Nanobody design against an FkbM family methyltransferase from Roseomonas rosea

The site on this Roseomonas rosea FkbM family methyltransferase posed a problem of mixed chemistry: arginines and acidic residues lay close together, among nonpolar side chains and exposed backbone. A binder had to accommodate both signs of charge and repay the cost of stripping water from them. All structures and binding outcomes here were computed, with no measurements behind them.

Target sequence, possibly a single domain: MLSNTALLNIESGWRGINVDLDSRYVDRLREARPDDISVCCAIGAADGEIEAVIFEEGAFNTIDADRQARFTATKSSGERRIVPVRTIPSLLDEYLPAGQEIGFLNLDVEGVDFAALNANDWKQYRPKVIAVETHAFDLHNPKGNDVFNLLVSQGYRLRAQMLVTSIFSL

Starting nanobody (VHH): EVQLVESGGGVVQPGGSLRLSCVASRIEDGLGTMAWYRQTPGNQRDWLATIYKNGGTEYADSVKGRFTVSRDNAKNTVYLQMNSLRPEDTALYYCRDLRYNYWGQGTLVTVSS

Backbone model:
């Protein structure tokens, strides 16, 4: 599991916009998928910079301060870095051609999923399908989950729950 | 439609330097995030460097410290300064507009001993 990863699929041309804060993973994506757009930054609620902790195992990388403290206390020490942070609309403004539809958004930005989605420009950017991690999601009480409430308010419906991943579509 | 034209390639001895240019035309929103790649026959393109719209840069390990990417937004141009060239840097060099996925035609760099 990666701590700050998003995958976008551009329907025309069938290429991805891949975003990850770990430069090592982004470098491998650029080598393996040269036709995709791969961007090294964090995803969050506002454009700027933030301190992130980069572990040898990338699965624990995070910009969530609470998770940074927990991981540091229980894992081998991570490297602290200042990384750029971008919002979803800021990234799409730069990399998505005007009028291009978004077929699929896969968001796994551990600890900041709601904040990232809430910062989206839902009038302009409406992925047809959204896959997002919903830790502690209760199918018997979906309205207790902030991501669920946000996406339903934007016209999405929950279509599937696969372990910790919720799949919504319009 | 954006058009990208690379220039500055040529023949150089090992240890030499070259500066590549990539001029973008027909850009409506200004020069976006740009990248440089290279390709040898029979292989896919290798990423070398990215220069973001805000001026930030990233480099592949194979060229870090030897290559420098820069931009001149007034001229819609991106540059690749290549120093300490090696025979393995011999390739066709491309610039790429990441937003529109446009590629130039390439400029040939030959580093021969």
């Amino acid at each position: 599991m990666l701590s700050n990863t998003a995958l976008l699929n551009i329907e025309s041309g069938w290429r991805g916009i891949n975003v990850d804060l770990d430069s090592r993973y982004v470098d491998r994506l650029r080598e393996a998928r040269p036709d995709d757009i791969s961007v090294c930054c964090a995803i969050g609620a506002a454009d700027g910079e933030i301190e992130a902790v980069i572990f040898e195992e990338g699965a624990f990388n995070t910009i969530d301060a609470d998770r940074q403290a927990r991981f540091t206390a229980t894992k081998s020490s991570g490297e602290r870095r200042i990384v750029p942070v971008r919002t979803i609309p800021s990234l799409l403004d730069e990399y998505l051609p005007a009028g291009q539809e978004i077929g699929f958004l896969n968001l796994d930005v551990e600890g900041v999923d709601f904040a990232a989605l809430n910062a989206n420009d839902w009038k302009q950017y409406r992925p047809k399908v959204i896959a997002v991690e919903t830790h502690a999601f209760d199918l018997h009480n979906p309205k207790g989950n902030d991501v669920f409430n946000l996406l339903v308010s934007q016209g999405y419906r929950l279509r599937a729950q696969m372990l910790v991943t919720s799949i919504f579509s319009l | 439609e954006v058009q990208l034209v690379e220039s500055g390639g040529g023949v150089v001895q090992p240890g030499g330097s070259l500066r590549l240019s990539c001029v973008a035309s027909r850009i409506e929103d200004g020069l976006g995030t740009m990248a440089w790649y290279r390709q040898t026959p029979g292989n896919q393109r290798d990423w070398l460097a990215t220069i973001y719209k805000n001026g930030g840069t990233e480099y592949a390990d194979s060229v870090k410290g030897r290559f420098t990417v820069s931009r001149d937004n007034a001229k819609n141009t991106v540059y690749l300064q290549m120093n300490s060239l090696r025979p393995e840097d011999t390739a066709l060099y491309y610039c790429r507009d990441l937003r529109y996925n446009y590629w130039g035609q390439g400029t040939l760099v030959t580093v021969s001993s």

Numbering is sequential along each chain rather than by an antibody scheme. Target residues are labelled as such, and all others belong to the binder. The starting design served as the first lead.

Mutant 1. Relative to the current lead, L98→F + N101→D was predicted to leave complex formation about the same. In CDR3, F98 kept the leucine's packing on target I37 and Y95 but lost its backbone hydrogen bond to target R15, while D101 added a salt bridge to that arginine. Neighbouring R99 lost its own bond to target R15 and its packing on target E94 and Y95. Gains and losses may have cancelled, and the lead was unchanged.

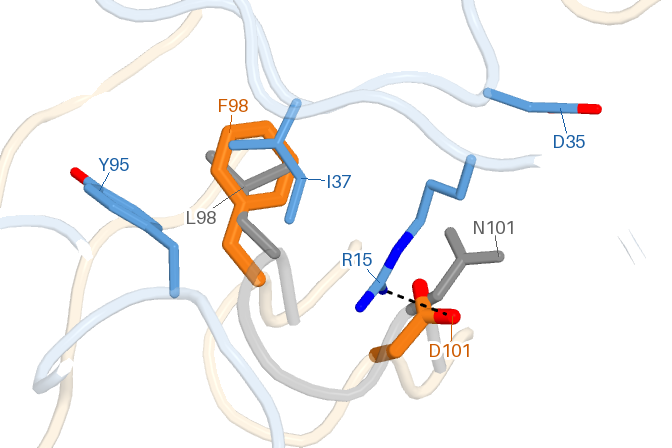
L98→F + N101→D near target R15, D35, I37 and Y95, with old side chains gray, new ones orange and target residues blue. Each close-up shows one of several predicted models, with close polar atoms joined by dashes; some don't hold up in repeat predictions, and the text doesn't count them.

Mutant 2. The binder bearing E28→I + R99→K was predicted to stick to the target better than the current lead. Position 28, in CDR1, made no steady contact in either form. K99 retained the hydrogen bonds to target R15 and the target D93 backbone, gave up one to the target L96 backbone, and extended its packing from target E94 and Y95 to L96 and P97. The slimmer lysine may have fitted this stretch more closely, although neither mutation was tested alone. Both were carried forward.

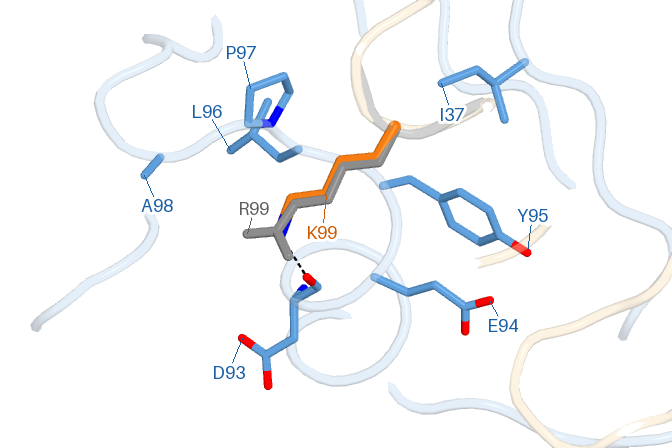
R99→K beside target I37 and D93 through A98.

Mutant 3. Where K53→V + Y100→R was made, predicted affinity fell steeply. K53 in CDR2 had rested against target E94, and Y100 in CDR3 against target P97. The mutant had no reliable modelled pose. Removing a positive charge beside a glutamate, or an aromatic ring from a proline, could each have been responsible.

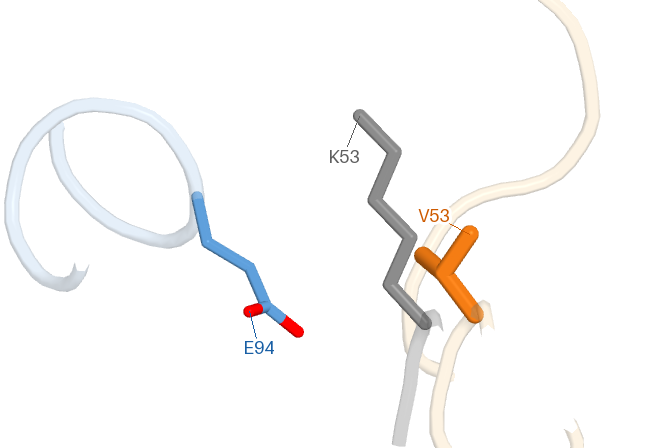
K53→V beside target E94.

Mutant 4. Much weaker binding was computed for E58→I + K99→L. E58 in CDR2 had formed a salt bridge with target R30, and K99 had lain along target D93 through P97. The mutant could not be placed with confidence. Leucine has no amine to offer backbone carbonyls, a plausible cost, but the simultaneous change at 58 prevented assigning blame.

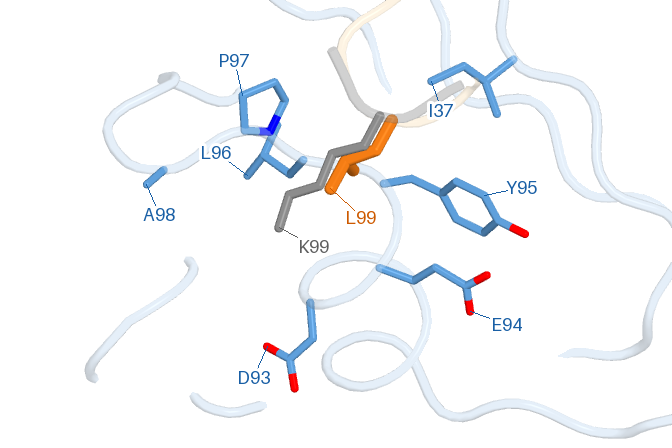
K99→L, laid onto the earlier design's pose, near target I37 and D93 through A98.

Mutant 5. T33→L + R96→Y, placed in the current lead, shifted predicted binding sharply for the worse. T33 in CDR1 had hydrogen-bonded to target E94 and Y95. R96 in CDR3, despite sitting near the like charge of target R15, had bonded to the backbone of target P34, D35 and D36. No dependable pose emerged, perhaps because neither replacement could reproduce those polar contacts.

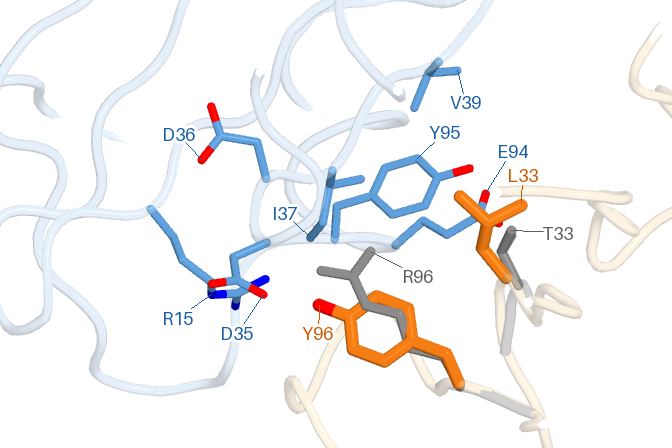
T33→L + R96→Y, laid onto the earlier design's pose, near target R15, D35, D36, I37, V39, E94 and Y95.

Mutant 6. Modelling suggested that E58→S + N101→D greatly enhanced recognition of the target. S58 packed against target R30 in place of the salt bridge, and D101 only grazed target R15, where the asparagine had packed. The pose shifted: framework Y37 gained a hydrogen bond to target D35, framework W47 packed on target P34, and CDR2 Y52 packed on target R30, while T33 let go of target E94 and Y95. The benefit probably came from this reseating, which the smaller serine may have allowed, though its share was not isolated. This mutant became the current lead.

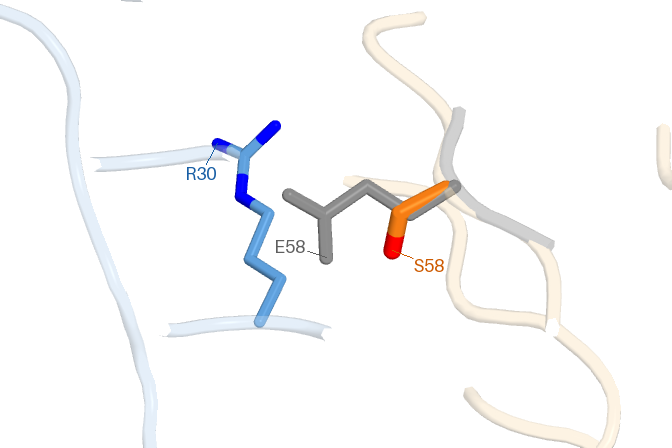
E58→S beside target R30, with the old binder laid onto the new pose.

Mutant 7. Relative to the current lead, L98→F + K99→R seemed in the predictions to strongly disfavor complex formation. L98 had packed on target I37 and bonded through its backbone to target R15, while K99 had reached the backbone of target D93 and E94. The mutant's pose was uncertain. Both replacements had been accommodated in earlier designs, so the shifted pose may have left less room for bulk.

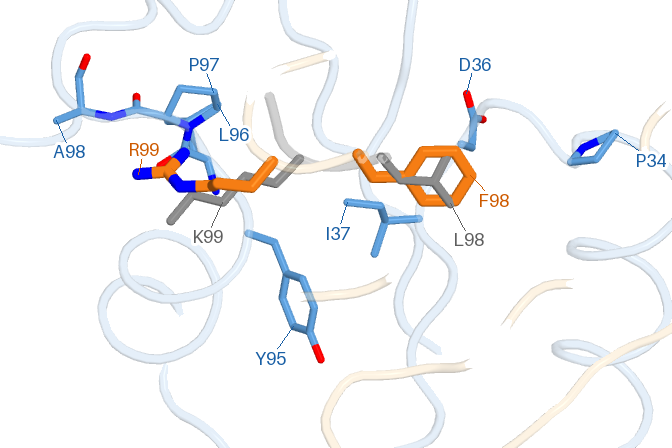
L98→F + K99→R, laid onto the earlier design's pose, near target P34, D36, I37 and Y95 through A98.

Mutant 8. The binder bearing Y59→M + L98→I was predicted to stick far worse than the current lead. Y59 in CDR2 had only brushed target E31, whereas L98 had engaged target R15 and I37. No convincing pose was found. Isoleucine branches next to the backbone and might have disturbed the loop there, but the tyrosine could also have supported the binder's own structure.

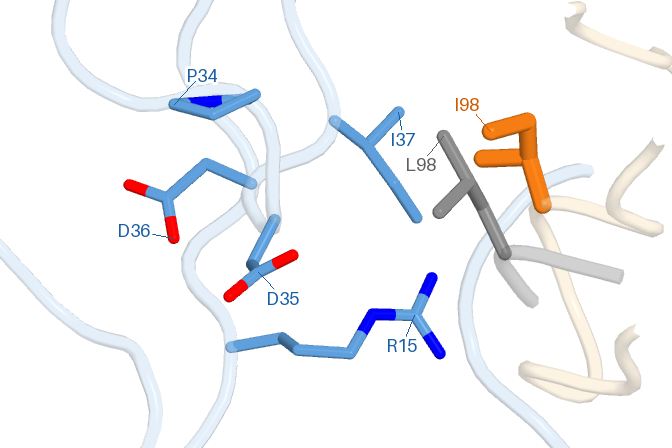
L98→I near target R15 and P34 through I37.

Mutant 9. With R96→Y + D101→Y, computed affinity dropped heavily. In the current lead, R96 formed a salt bridge with target D35, and D101 lay at the edge of target R15. Two bulky neutral rings replaced these charges, and the binder found no trustworthy placement. As in mutant 5, losing the arginine was a likely but unproven cause.

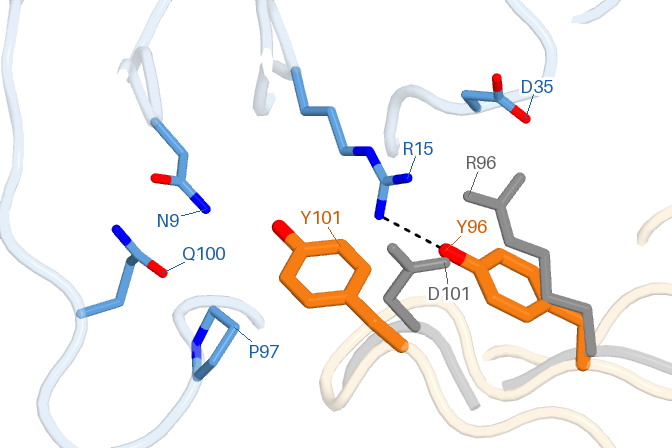
R96→Y + D101→Y near target N9, R15, D35, P97 and Q100.

Mutant 10. Tighter binding was computed for G56→D. The CDR2 glycine had made no steady contact, whereas the aspartate packed against target R30 and formed a salt bridge with it. This single mutation apparently restored the acidic partner that the arginine had lost in mutant 6, now from a different position. It was carried into the current lead.

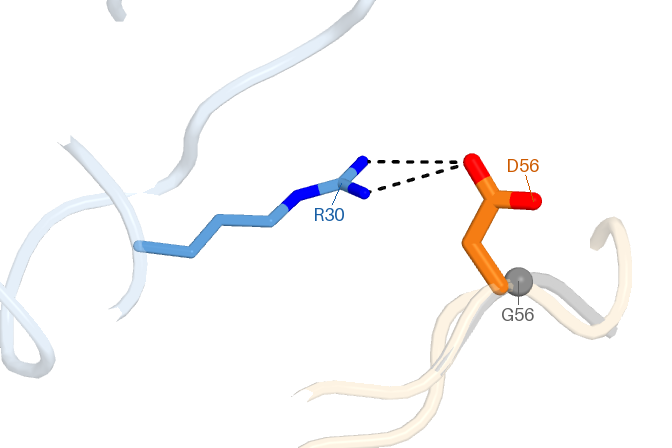
G56→D beside target R30.

Mutant 11. R96→D + K99→Q moved predicted binding far in the unfavorable direction. R96 had paired with target D35, and K99 had bonded to the backbone of target D93 and E94. No reliable pose remained. An acid at 96 might have suited nearby target R15, but it would also have faced target D35, and glutamine removed a second positive charge from this largely acidic surface.

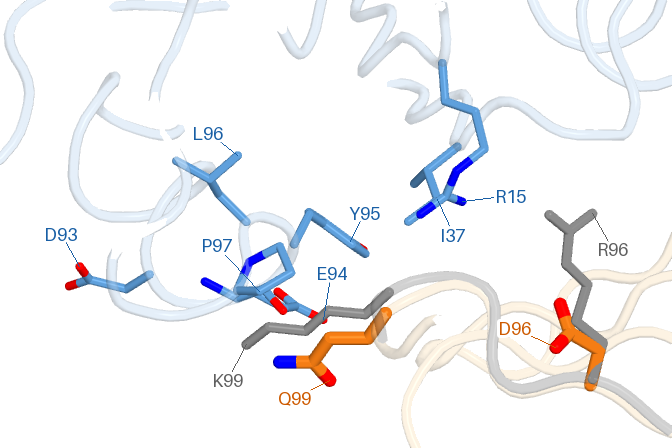
R96→D + K99→Q, laid onto the earlier design's pose, near target R15, I37 and D93 through P97.

Mutant 12. The model suggested that Y52→H + L98→V severely hindered recognition. Y52 had packed on target R30, I37 and S38 and hydrogen-bonded to the target S38 backbone, while L98 had also covered target I37. The mutant could not be positioned confidently. Shortening both side chains probably left that isoleucine poorly covered.

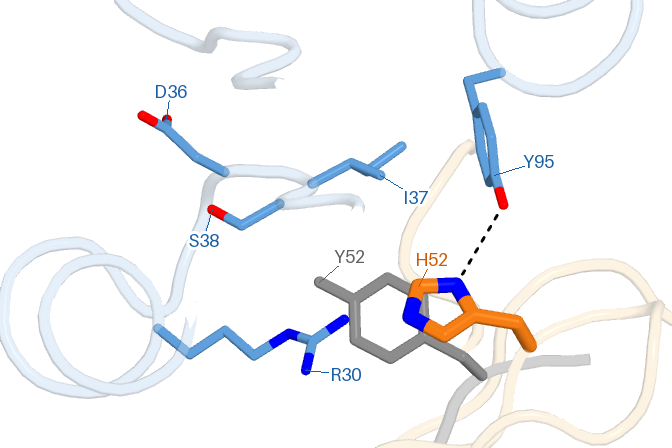
Y52→H near target R30, D36, I37, S38 and Y95.

Mutant 13. Relative to the current lead, D101→F was predicted to disfavor complex formation. Aspartate and phenylalanine both packed on target R15, so the contacts did not explain the difference. Even without a salt bridge, the acid may have eased the repulsion between target R15 and the binder's R96.

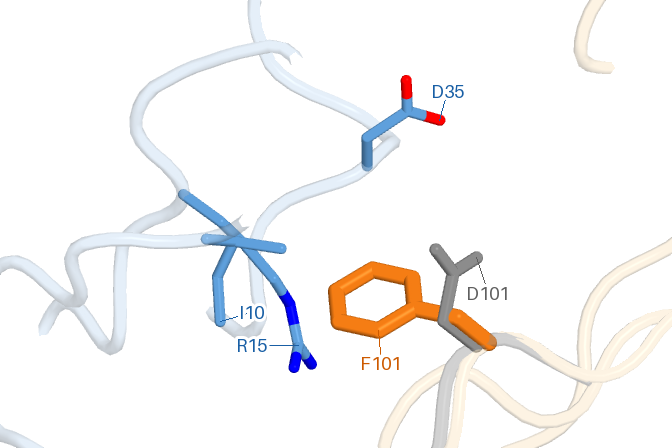
D101→F near target I10, R15 and D35.

Mutant 14. The binder bearing D56→E + S58→L was expected to stick much worse than the current lead. E56 kept the salt bridge to target R30 but lost the aspartate's packing, and L58 reached target E31 as well as R30. The pose moved, separating W47 from target E31 and Y52 from target S38. Framework D61 also left the like charge of target E31, evidently too small a relief. The longer side chains may have pushed the binder out of its close fit.

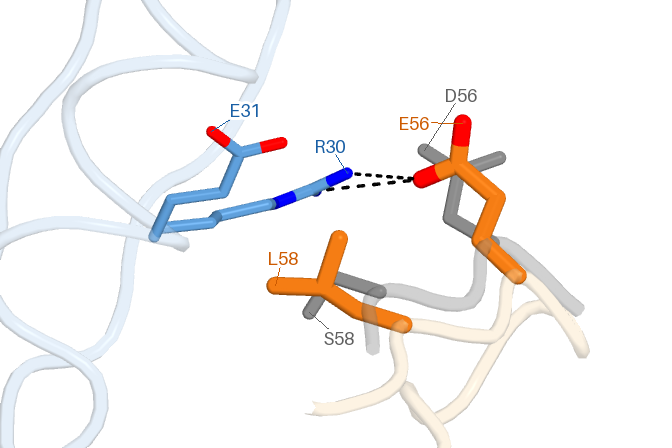
D56→E + S58→L beside target R30 and E31.

Mutant 15. Where Y59→F + K99→Y was made, modelled affinity declined steeply. F59 skimmed target E31 just as the tyrosine had. Y99 still packed on target Y95, L96 and P97, but traded the backbone bonds to target D93 and E94 for one to target L96. Y100 lost its contact with target P97, and D101 with target R15. These changes pointed toward the ring at 99 unsettling CDR3, although it was not tested alone.

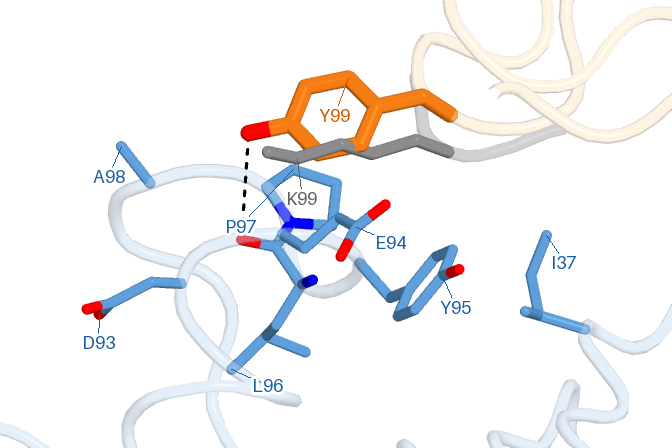
K99→Y near target I37 and D93 through A98.

Mutant 16. Essentially unaltered binding was computed for S58→A. Alanine packed on target R30 as serine had, suggesting that the hydroxyl contributed little and a small side chain sufficed. Serine was retained.

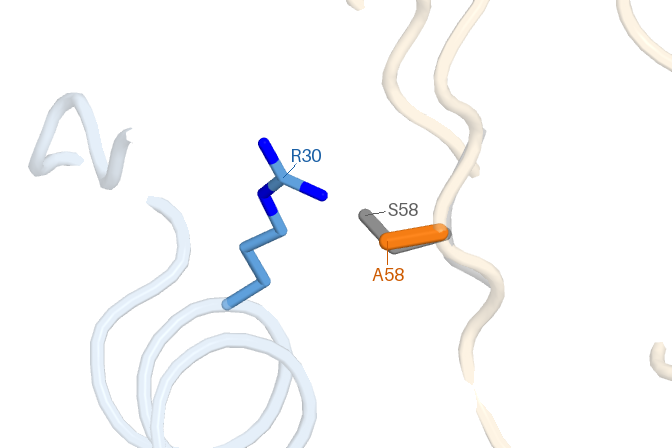
S58→A beside target R30.

The best design overall was mutant 10, carrying E28→I + G56→D + E58→S + R99→K + N101→D. It was predicted to bind far better than the starting nanobody, with a confidently modelled interface.

Final sequence: EVQLVESGGGVVQPGGSLRLSCVASRIIDGLGTMAWYRQTPGNQRDWLATIYKNGDTSYADSVKGRFTVSRDNAKNTVYLQMNSLRPEDTALYYCRDLKYDYWGQGTLVTVSS

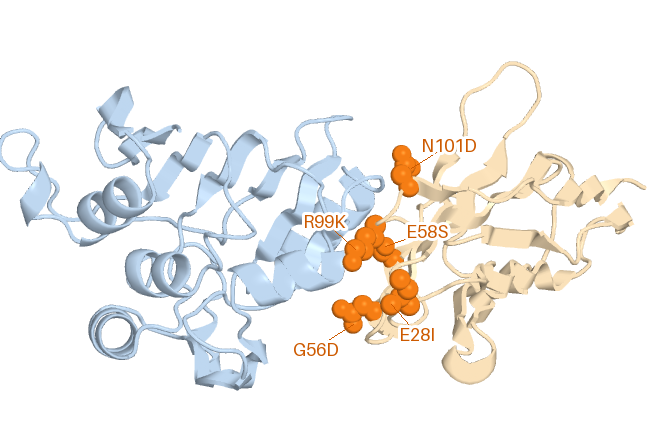
The whole final complex, with the target pale blue, the binder pale orange and side chains that differ from the start as orange spheres.

The predictions favored a CDR2 that gathered around target R30, with a short acid at 56, serine or alanine at 58, and Y52 extending onto target I37 and S38. In CDR3 they favored R96 against target D35, L98 on target I37, K99 along target D93 through P97, Y100 on target P97, and aspartate over phenylalanine at 101 beside target R15. The framework contributed through Y37 at target D35, W47 on target E31 and P34, and a salt bridge from K64 to target E31. They argued against lengthening 56 and 58 together, removing the positive charge at 96 or 99, and reshaping L98 in the final pose. Those warnings came from paired mutations, so the clearest single-position evidence was for aspartate at 56 and 101 and for the interchangeability of serine and alanine at 58.